# Reshaping a minibinder against an archaeal PIN domain

The target was a PIN domain-containing protein from an unclassified Candidatus Bathyarchaeota archaeon, possibly just one domain of it. Its binding site spanned several helical segments and their adjoining loops.

Target sequence: MTVLVDTGVLVAFHNTRDLNHDAATRLVKSIAGGEMGPAYTTDYVFDEAVTVALTRTGRPDLAVSLGRFILGQGTPPFMEMVNIDDETFARAWTLFTRHSQRGLSFTDCASLATMETMRIERIASFDTDFDGITSRTA

Starting minibinder, 92 residues: MSRKEKYKELVKEIYEDQGKEFDEKNMREHEVKMIDFLESYKEKVKEDNPDDGGVDFDEFIDIEMEFLEENKGSGKILTAEDFLKFLKRRKQ

Here is the predicted structure of the unmutated complex.
């Protein structure tokens, strides 16, 4: 079993005031314990998560800390970051034109494309807009 | 030796002091325990910085390494309660 970790989980884990903080912590513990198998995220999710951390807190040091956590720099690595290549980008664009009215962002569609390419079975996300498109755990 | 490598060596020593092998199972056990320690740290961050809730993971790891260093040779099974007590007595 494998899992892709989306932006909402990462930003919620990073910030104790996030409404989903406790749920995100339980997901991260499950990943650390190996209960979800190998965990992945994408460079697009990285970009979005670090940017959200910066704008939410106004503190560059906290945004850098989250980035280092995702990259496994200074903390034990909990996930592997996958770079979006040209083929995955093209697939994401197709998915975006199909799903944009459901509220999925382009980053969400890049995640879906990555899951197809790498045969990742689930997405860890609080976004119910994934329901009916892929298997979501929260 | 990198900070990440130093961290792993400290964890290894803590487990070996308990009479345990440091294998993949025990590494995962400690990673889960590390999340429990981090939750205690988050509670302190929240008390100290009520206006934002962001958590500095690098600062946390430095503090956990101090805790592990203090407990080298003890053979104790370290708990989140032990870590919380350490946080409370720690000087800034």
């Amino acid at each position: 079993m494998t899992v892709l970790v989306d932006t909402g989980v990462l930003v919620a884990f990073h910030n104790t005031r996030d409404l989903n903080h406790d749920a995100a912590t339980r997901l991260v513990k499950s990943i650390a314990g190996g209960e979800m198998g190998p965990a992945y995220t994408t460079d697009y999710v990285f970009d979005e998560a670090v940017t959200v951390a910066l704008t939410r807190t106004g503190r560059p040091d906290l945004a850098v800390s989250l980035g280092r956590f995702i990259l496994g720099q200074g903390t034990p690595p909990f996930m592997e970051m996958v770079n979006i290549d040209d083929e995955t980008f093209a697939r994401a664009w197709t998915l975006f034109t199909r799903h944009s009215q459901r509220g999925l962002s382009f980053t969400d569609c890049a995640s879906l494309a990555t899951m197809e390419t790498m045969r990742i079975e689930r997405i860890a996300s609080f976004d119910t807009d994934f329901d009916g498109i892929t298997s979501r755990t929260a | 030796m990198s900070r990440k490598e130093k961290y792993k060596e400290l964890v290894k020593e803590i487990y070996e002091d308990q009479g345990k092998e440091f294998d993949e199972k025990n590494m995962r056990e400690h990673e889960v325990k590390m999340i429990d320690f981090l939750e205690s740290y988050k509670e302190k961050v929240k008390e100290d910085n009520p206006d934002d809730g962001g958590v500095d993971f690098d600062e946390f790891i430095d503090i956990e390494m101090e805790f592990l260093e203090e407990n080298k040779g003890s053979g104790k099974i370290l708990t989140a309660e032990d870590f919380l007590k350490f946080l409370k007595r720690r000087k800034q």

The binder met this site with its first three helices and the loop between the second and third. All structures and outcomes here came from computation, and no affinity was measured. Each design was built on the running best and compared with it.

## Helix 2 and the start of helix 3

The first design changed binder Asp36 to Asn in helix 2, where the aspartate formed a salt bridge with target Lys29. After this change, the predicted affinity was far lower, and the binder could not be placed reliably. Asparagine has nearly the same shape, so the missing charge was the likely cause.

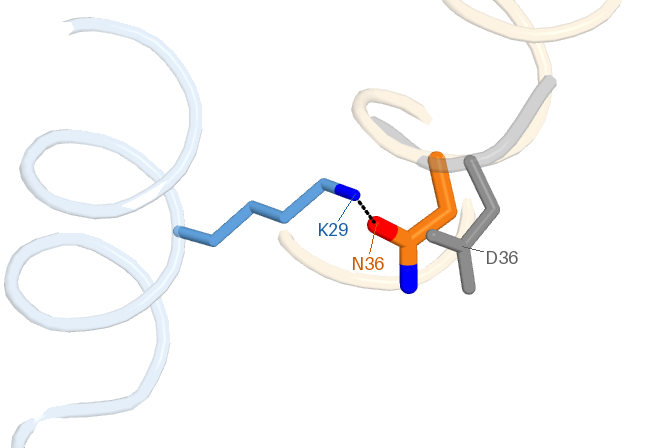
Binder Asp36 to Asn beside target Lys29, with the old side chain gray, the new one orange and the target blue. Here and below, any dashes link polar atoms that lie close in one sampled model; a bond that most other predictions lack is treated as absent in the text.

Next came binder Arg28 to Leu, Leu38 to Gly, Glu39 to Asp and Asp58 to Glu. In helix 2, Arg28 had hydrogen-bonded to the backbone of target Ala32, Leu38 had rested on target Phe13, and Glu39 had hydrogen-bonded to target Thr25. Asp58, in helix 3, had paired with target Arg68. The set was a loss for predicted binding. Glu58 kept the salt bridge, but Leu28 merely leaned on target Gly33, Gly38 made no steady contact and Asp39 scarcely reached its partner. Any of these might have contributed.

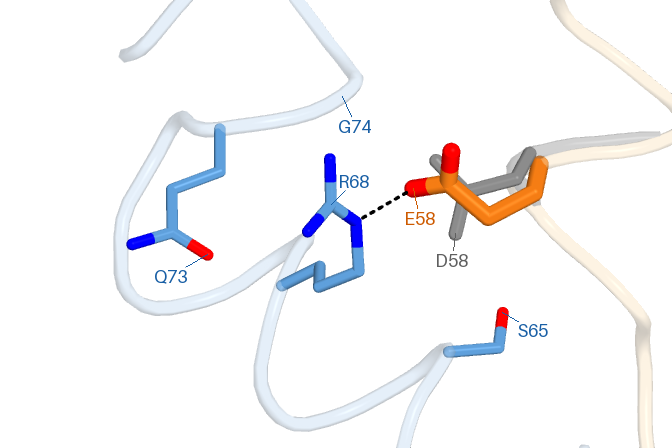
Binder Asp58 to Glu, with target Ser65, Arg68, Gln73 and Gly74.

Another design combined binder Val32 to His, Lys42 to Gln, Asp56 to Ser and Phe57 to Glu. Val32 had touched target Ala32, Lys42 had hydrogen-bonded to target Phe13 and His21, and Asp56 had sat near target Asp61. Phe57 had nestled among target Phe13, His14, Leu66 and Phe69. Under these changes, modelled binding was far worse, with no dependable complex. Putting a carboxylate in that largely hydrophobic pocket was my main suspect, though it was not tested alone.

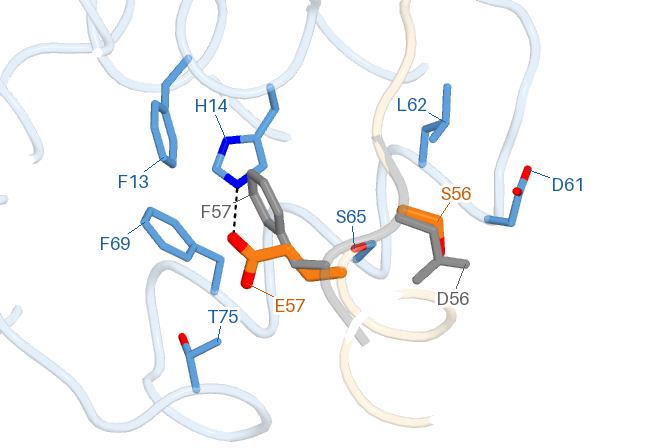
Binder Phe57 to Glu and Asp56 to Ser, with target Phe13, His14, Asp61 and Phe69.

Binder Glu31 to Met, Ile35 to Glu, Asp36 to Tyr and Asp58 to Tyr followed. Glu31 had lain against target Pro76 and Ile35 against target Lys29, while the aspartates had paired with target Lys29 and Arg68. Computed affinity went down sharply, and no trustworthy arrangement emerged. Removing two salt bridges while charging a hydrophobic contact was plausibly too much.

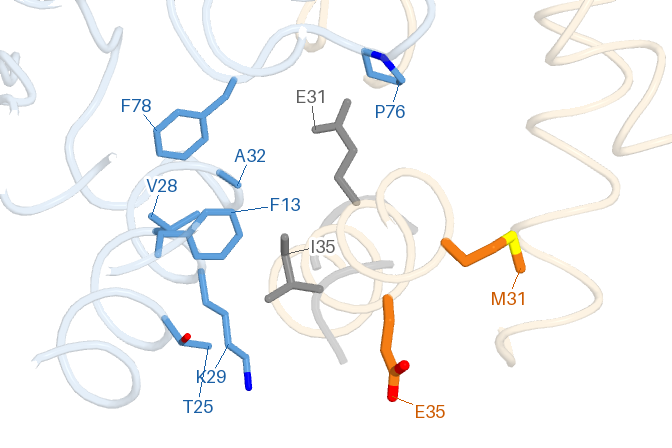
Binder Ile35 to Glu and Glu31 to Met, with target Val28, Lys29, Ala32 and Pro76.

Binder Arg28 to Thr replaced the side chain that reached the backbone of target Ala32 and lay over target Gly34. Afterwards, the expected affinity was much lower and the binder's position uncertain. A short, branched threonine probably could not reach the end of that target helix.

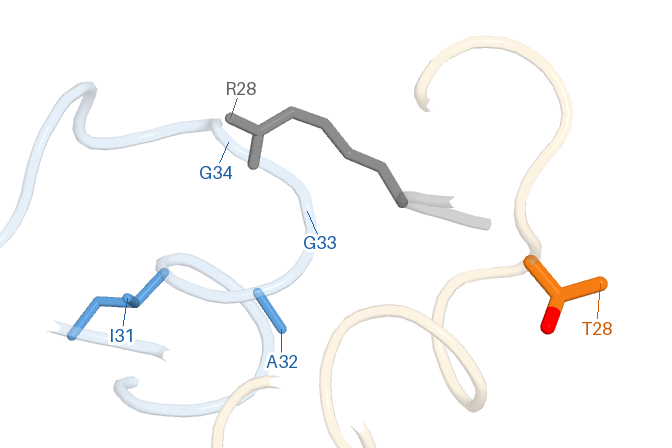
Binder Arg28 to Thr, overlaid on the earlier pose, with target Ile31, Ala32, Gly33 and Gly34.

## The loop and the face of helix 2

In the binder's loop, Asp56 to Asn altered a residue lying close to the like charge of target Asp61. The change was a gain for predicted binding, and this design became the running best. Asn56 hydrogen-bonded to target Asp61 and touched target Leu62, while its neighbours gained contacts with target Ser65. Relieving the repulsion probably let this stretch settle against the target.

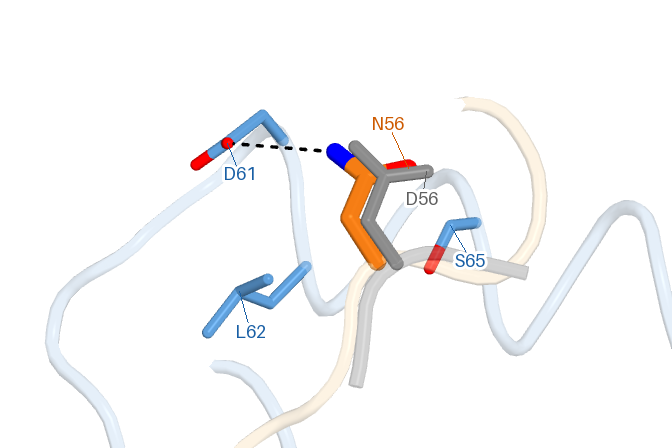
Binder Asp56 to Asn, with target Asp61, Leu62 and Ser65.

With Asn56 carried forward, binder Glu31 to Asp shortened a side chain resting on target Pro76 and Phe78. Under this change, modelled binding was far worse, and no convincing complex formed. The charge was unchanged, which suggested that reach mattered, although aspartate is also a poorer helix former.

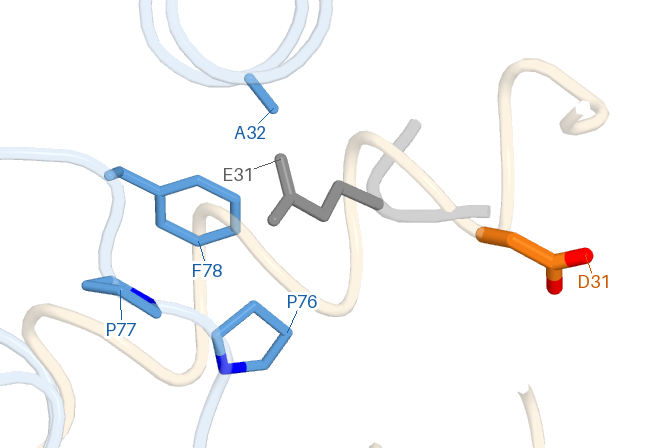
Binder Glu31 to Asp, overlaid on the earlier pose, with target Ala32, Pro76, Pro77 and Phe78.

Further along helix 2, binder Glu39 to Asn replaced a residue lying against target Thr25. Predicted affinity went down steeply, leaving no reliable contacts to inspect. Lost length, lost charge or a less stable helix could each have been responsible.

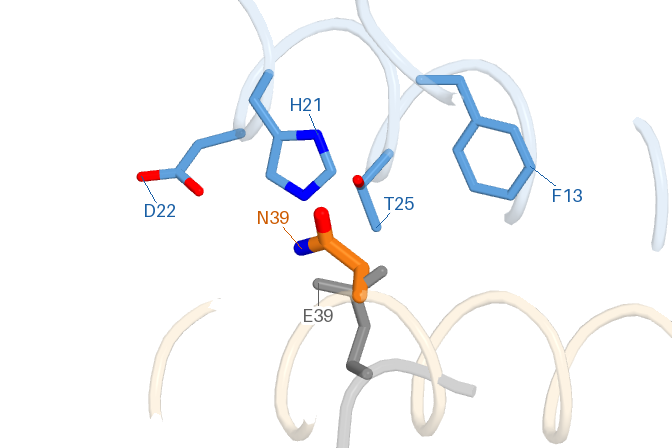
Binder Glu39 to Asn, overlaid on the earlier pose, with target Phe13, His21, Asp22 and Thr25.

Then came binder Lys42 to Asn. The lysine had stretched across target Thr16 and His21 and hydrogen-bonded to the backbone of target Phe13. After the change, computed affinity was far lower and the docking unresolved. Asparagine was presumably too short to span that surface.

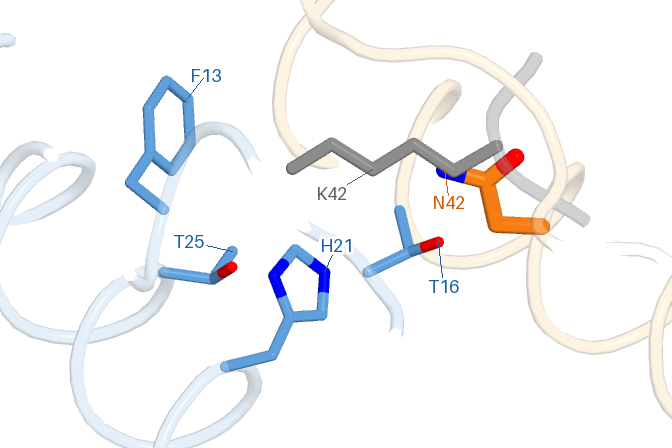
Binder Lys42 to Asn, with target Phe13, Thr16, His21 and Thr25.

The next design joined binder Leu38 to Ile, Val55 to Leu, Asn56 to Ser and Ile61 to Leu. Leu38 had touched target Phe13, Asn56 target Asp61 and Leu62, and Ile61 target Thr75. The Val55 backbone had hydrogen-bonded to target His14 and Ser65. Together the changes were a large loss for predicted binding. Ile38 and Ser56 only grazed the target, Leu55 kept just part of the backbone bonding, and Leu61 shifted to target Gly74. Several conservative changes apparently added up to a poor fit.

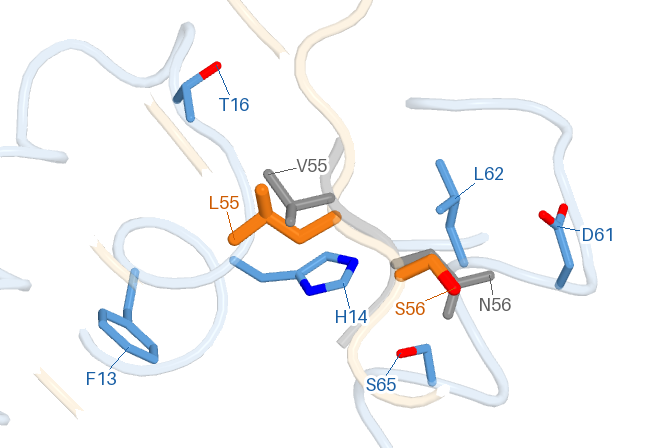
Binder Val55 to Leu and Asn56 to Ser, with target His14, Asp61, Leu62 and Ser65.

## The aromatic pocket and the start of helix 2

Binder Glu31 to Arg, Asp51 to Thr, Gly54 to Asn and Phe57 to Leu were made together. Glu31 had rested on target Pro76 and Phe78, the loop residues Asp51 and Gly54 had only brushed the target, and Phe57 had filled the pocket. Modelled binding was essentially unaffected, so none was kept. Arg31 hydrogen-bonded to the backbone of target Ala32 as binder Arg28 let go of it. Asn54 settled against target His14, Asn15, Thr57 and Leu62, and Leu57 stayed in the pocket but lost target His14. Gains and losses may have cancelled.

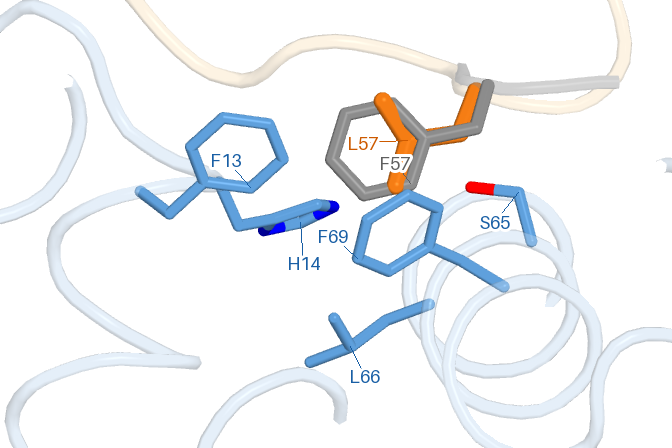
Binder Phe57 to Leu, with target Phe13, His14, Ser65, Leu66 and Phe69.

Binder Arg28 to Lys kept the positive charge at the contact with target Ala32 and Gly34. Under this change, expected affinity went down. Lys28 still lay on target Gly34 but made no backbone hydrogen bond. Losing that bond with nothing gained in return probably explained the drop.

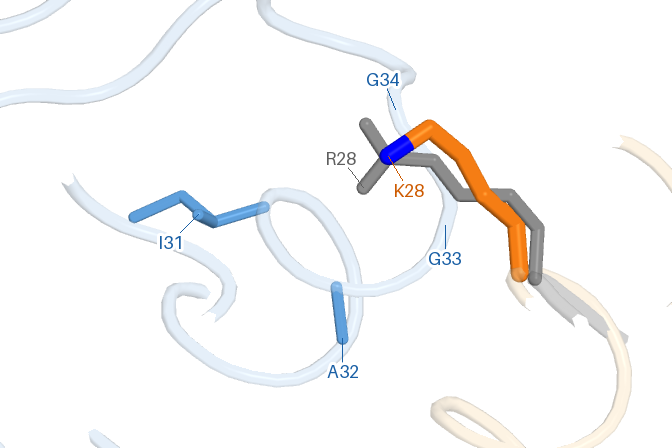
Binder Arg28 to Lys, with target Ile31, Ala32, Gly33 and Gly34.

Binder Phe57 to Asn replaced the ring held among target Phe13, His14, Ser65, Leu66 and Phe69. Afterwards, the predicted affinity was far lower. Asn57 hydrogen-bonded to target His14, but the packing vanished and binder Val55 lost some backbone bonding. A small polar group seemingly could not make up for the buried hydrophobic surface.

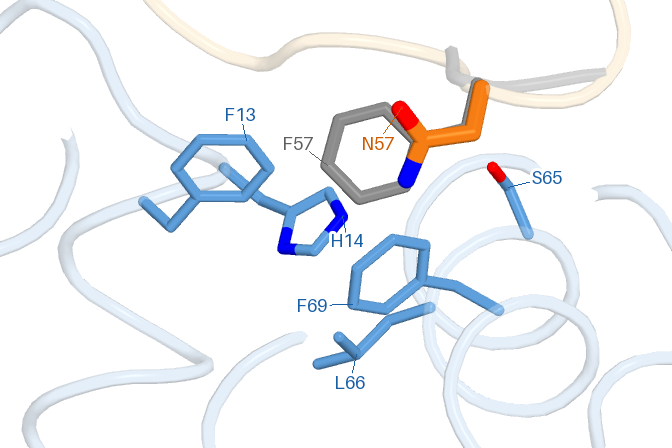
Binder Phe57 to Asn, with target Phe13, His14, Ser65, Leu66 and Phe69.

## The edges of the site

In the loop, binder Asp52 to Ser replaced the salt-bridge partner of target Arg59. This was a gain for computed binding, and Ser52 joined the running best. It touched target Thr57 and made a backbone hydrogen bond with target Asn15, while binder Asn49 took up target Arg59. Other contacts shifted too, including loss of the bond between binder Asn56 and target Asp61, so no single contact explained the gain.

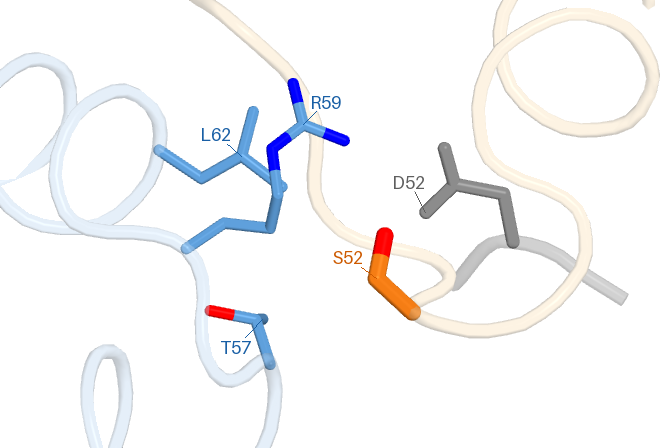
Binder Asp52 to Ser, with target Thr57, Arg59 and Leu62.

Binder Lys4 to Ala, Arg28 to His, Glu31 to Phe and Asp51 to Asn came next. Lys4, in helix 1, had hydrogen-bonded to the backbone of target Gly72 and touched target Thr75 and Pro76. By now Arg28 only lay on target Gly34, Glu31 skimmed target Ala32, Pro76 and Phe78, and Asp51 brushed target Arg17. Modelled binding was better, and all four changes were carried forward. Phe31 pressed against the residues that glutamate had skimmed, and His28 hydrogen-bonded to the backbone of target Ala32. Ala4 kept the packing without the hydrogen bond, and Asn51 remained peripheral. An aromatic ring plausibly suited that nonpolar patch, but the credit belonged to the set.

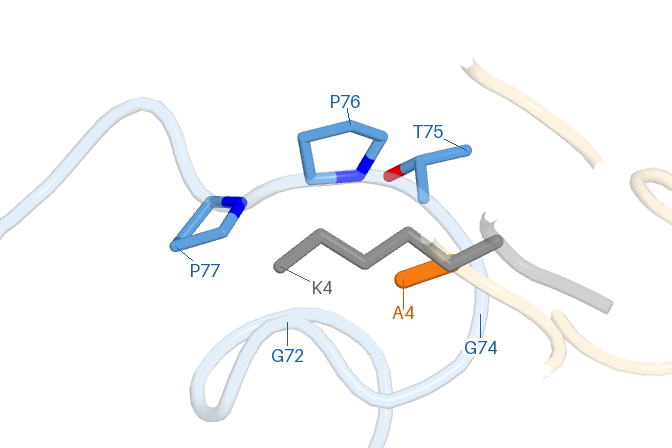
Binder Lys4 to Ala, with target Gly72, Gly74, Thr75, Pro76 and Pro77.

Another design made binder Arg3 to Lys, Val55 to Ala, Phe57 to Leu and Ile61 to Thr. Arg3 had touched target Gly74, Val55 had bonded to target His14 and Ser65, Phe57 had occupied the pocket, and Ile61 had covered target Gly74 and Thr75. Predicted affinity held roughly steady, and the running best stood. Lys3 kept its contact, Ala55 loosened, Leu57 lost target Phe13 and Thr61 lost target Thr75. New hydrogen bonds from binder Ala4, Glu39 and Asn56 may have compensated.

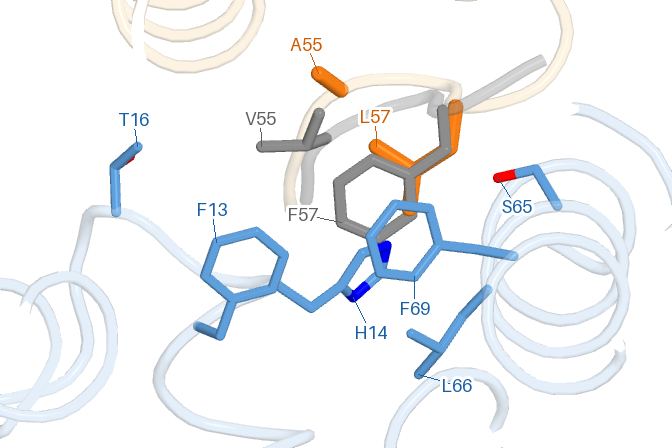
Binder Phe57 to Leu and Val55 to Ala, with target Phe13, His14, Ser65, Leu66 and Phe69.

Binder Ser52 to Asp restored the original residue where serine now only grazed target Asn15, Arg17, Thr57 and Leu62. After this change, the computed affinity was about the same, and serine stayed. Asp52 regained the salt bridge with target Arg59 while also engaging target Asn15 and Thr57. Serine's earlier advantage therefore seemed to depend on the surrounding sequence.

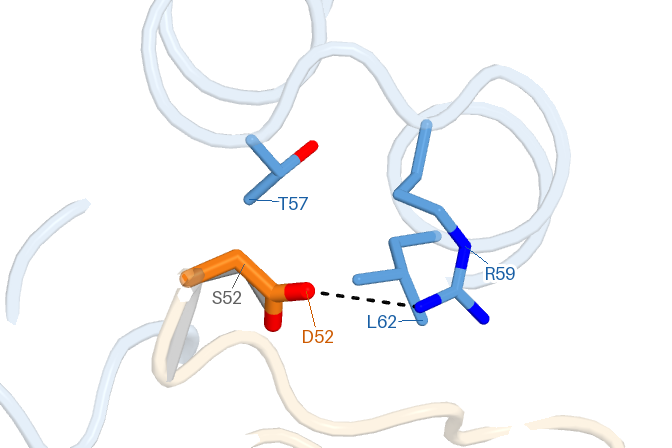
Binder Ser52 to Asp, with target Thr57, Arg59 and Leu62.

## The whole interface

The best design overall carried binder Lys4 to Ala, Arg28 to His, Glu31 to Phe, Asp51 to Asn, Asp52 to Ser and Asp56 to Asn. Its predicted binding was far better than the starting design's, and its interface was modelled with confidence.

Final sequence: MSRAEKYKELVKEIYEDQGKEFDEKNMHEHFVKMIDFLESYKEKVKEDNPNSGGVNFDEFIDIEMEFLEENKGSGKILTAEDFLKFLKRRKQ

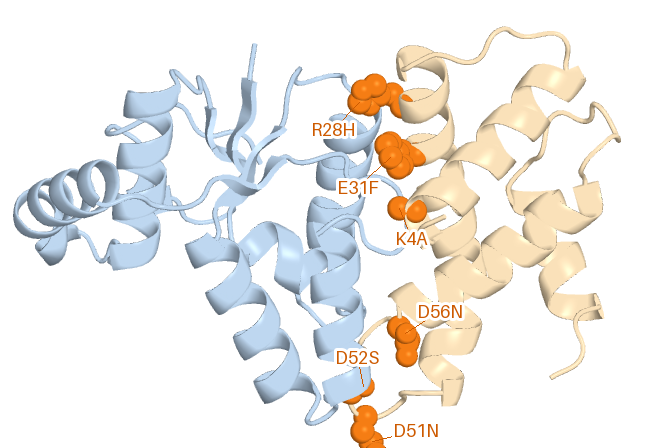
The final complex, with the target pale blue, the binder pale orange and side chains that differ from the start as orange spheres.

The predictions favored a hydrophobic side chain at binder position 57, in the pocket formed by target Phe13, Leu66 and Phe69. Phenylalanine served, and leucine was tolerated alongside other changes. Along helix 2, they favored an acid at 36 facing target Lys29, and long side chains, Glu39 and Lys42, near target Thr25 and His21. Position 28 did best with arginine or histidine, both able to bond to the backbone of target Ala32. Binder Phe31, Ile35 and Leu38 supplied nonpolar packing, though their contributions were never isolated.

In the loop, the predictions favored neutral Asn56 beside target Asp61, and the best design kept backbone bonds from binder Gly53 and Val55 to target Thr16 and His14. They argued against a like charge beside target Asp61, a polar group in the aromatic pocket, and shortened side chains on the contact face of helix 2, even when the change looked conservative.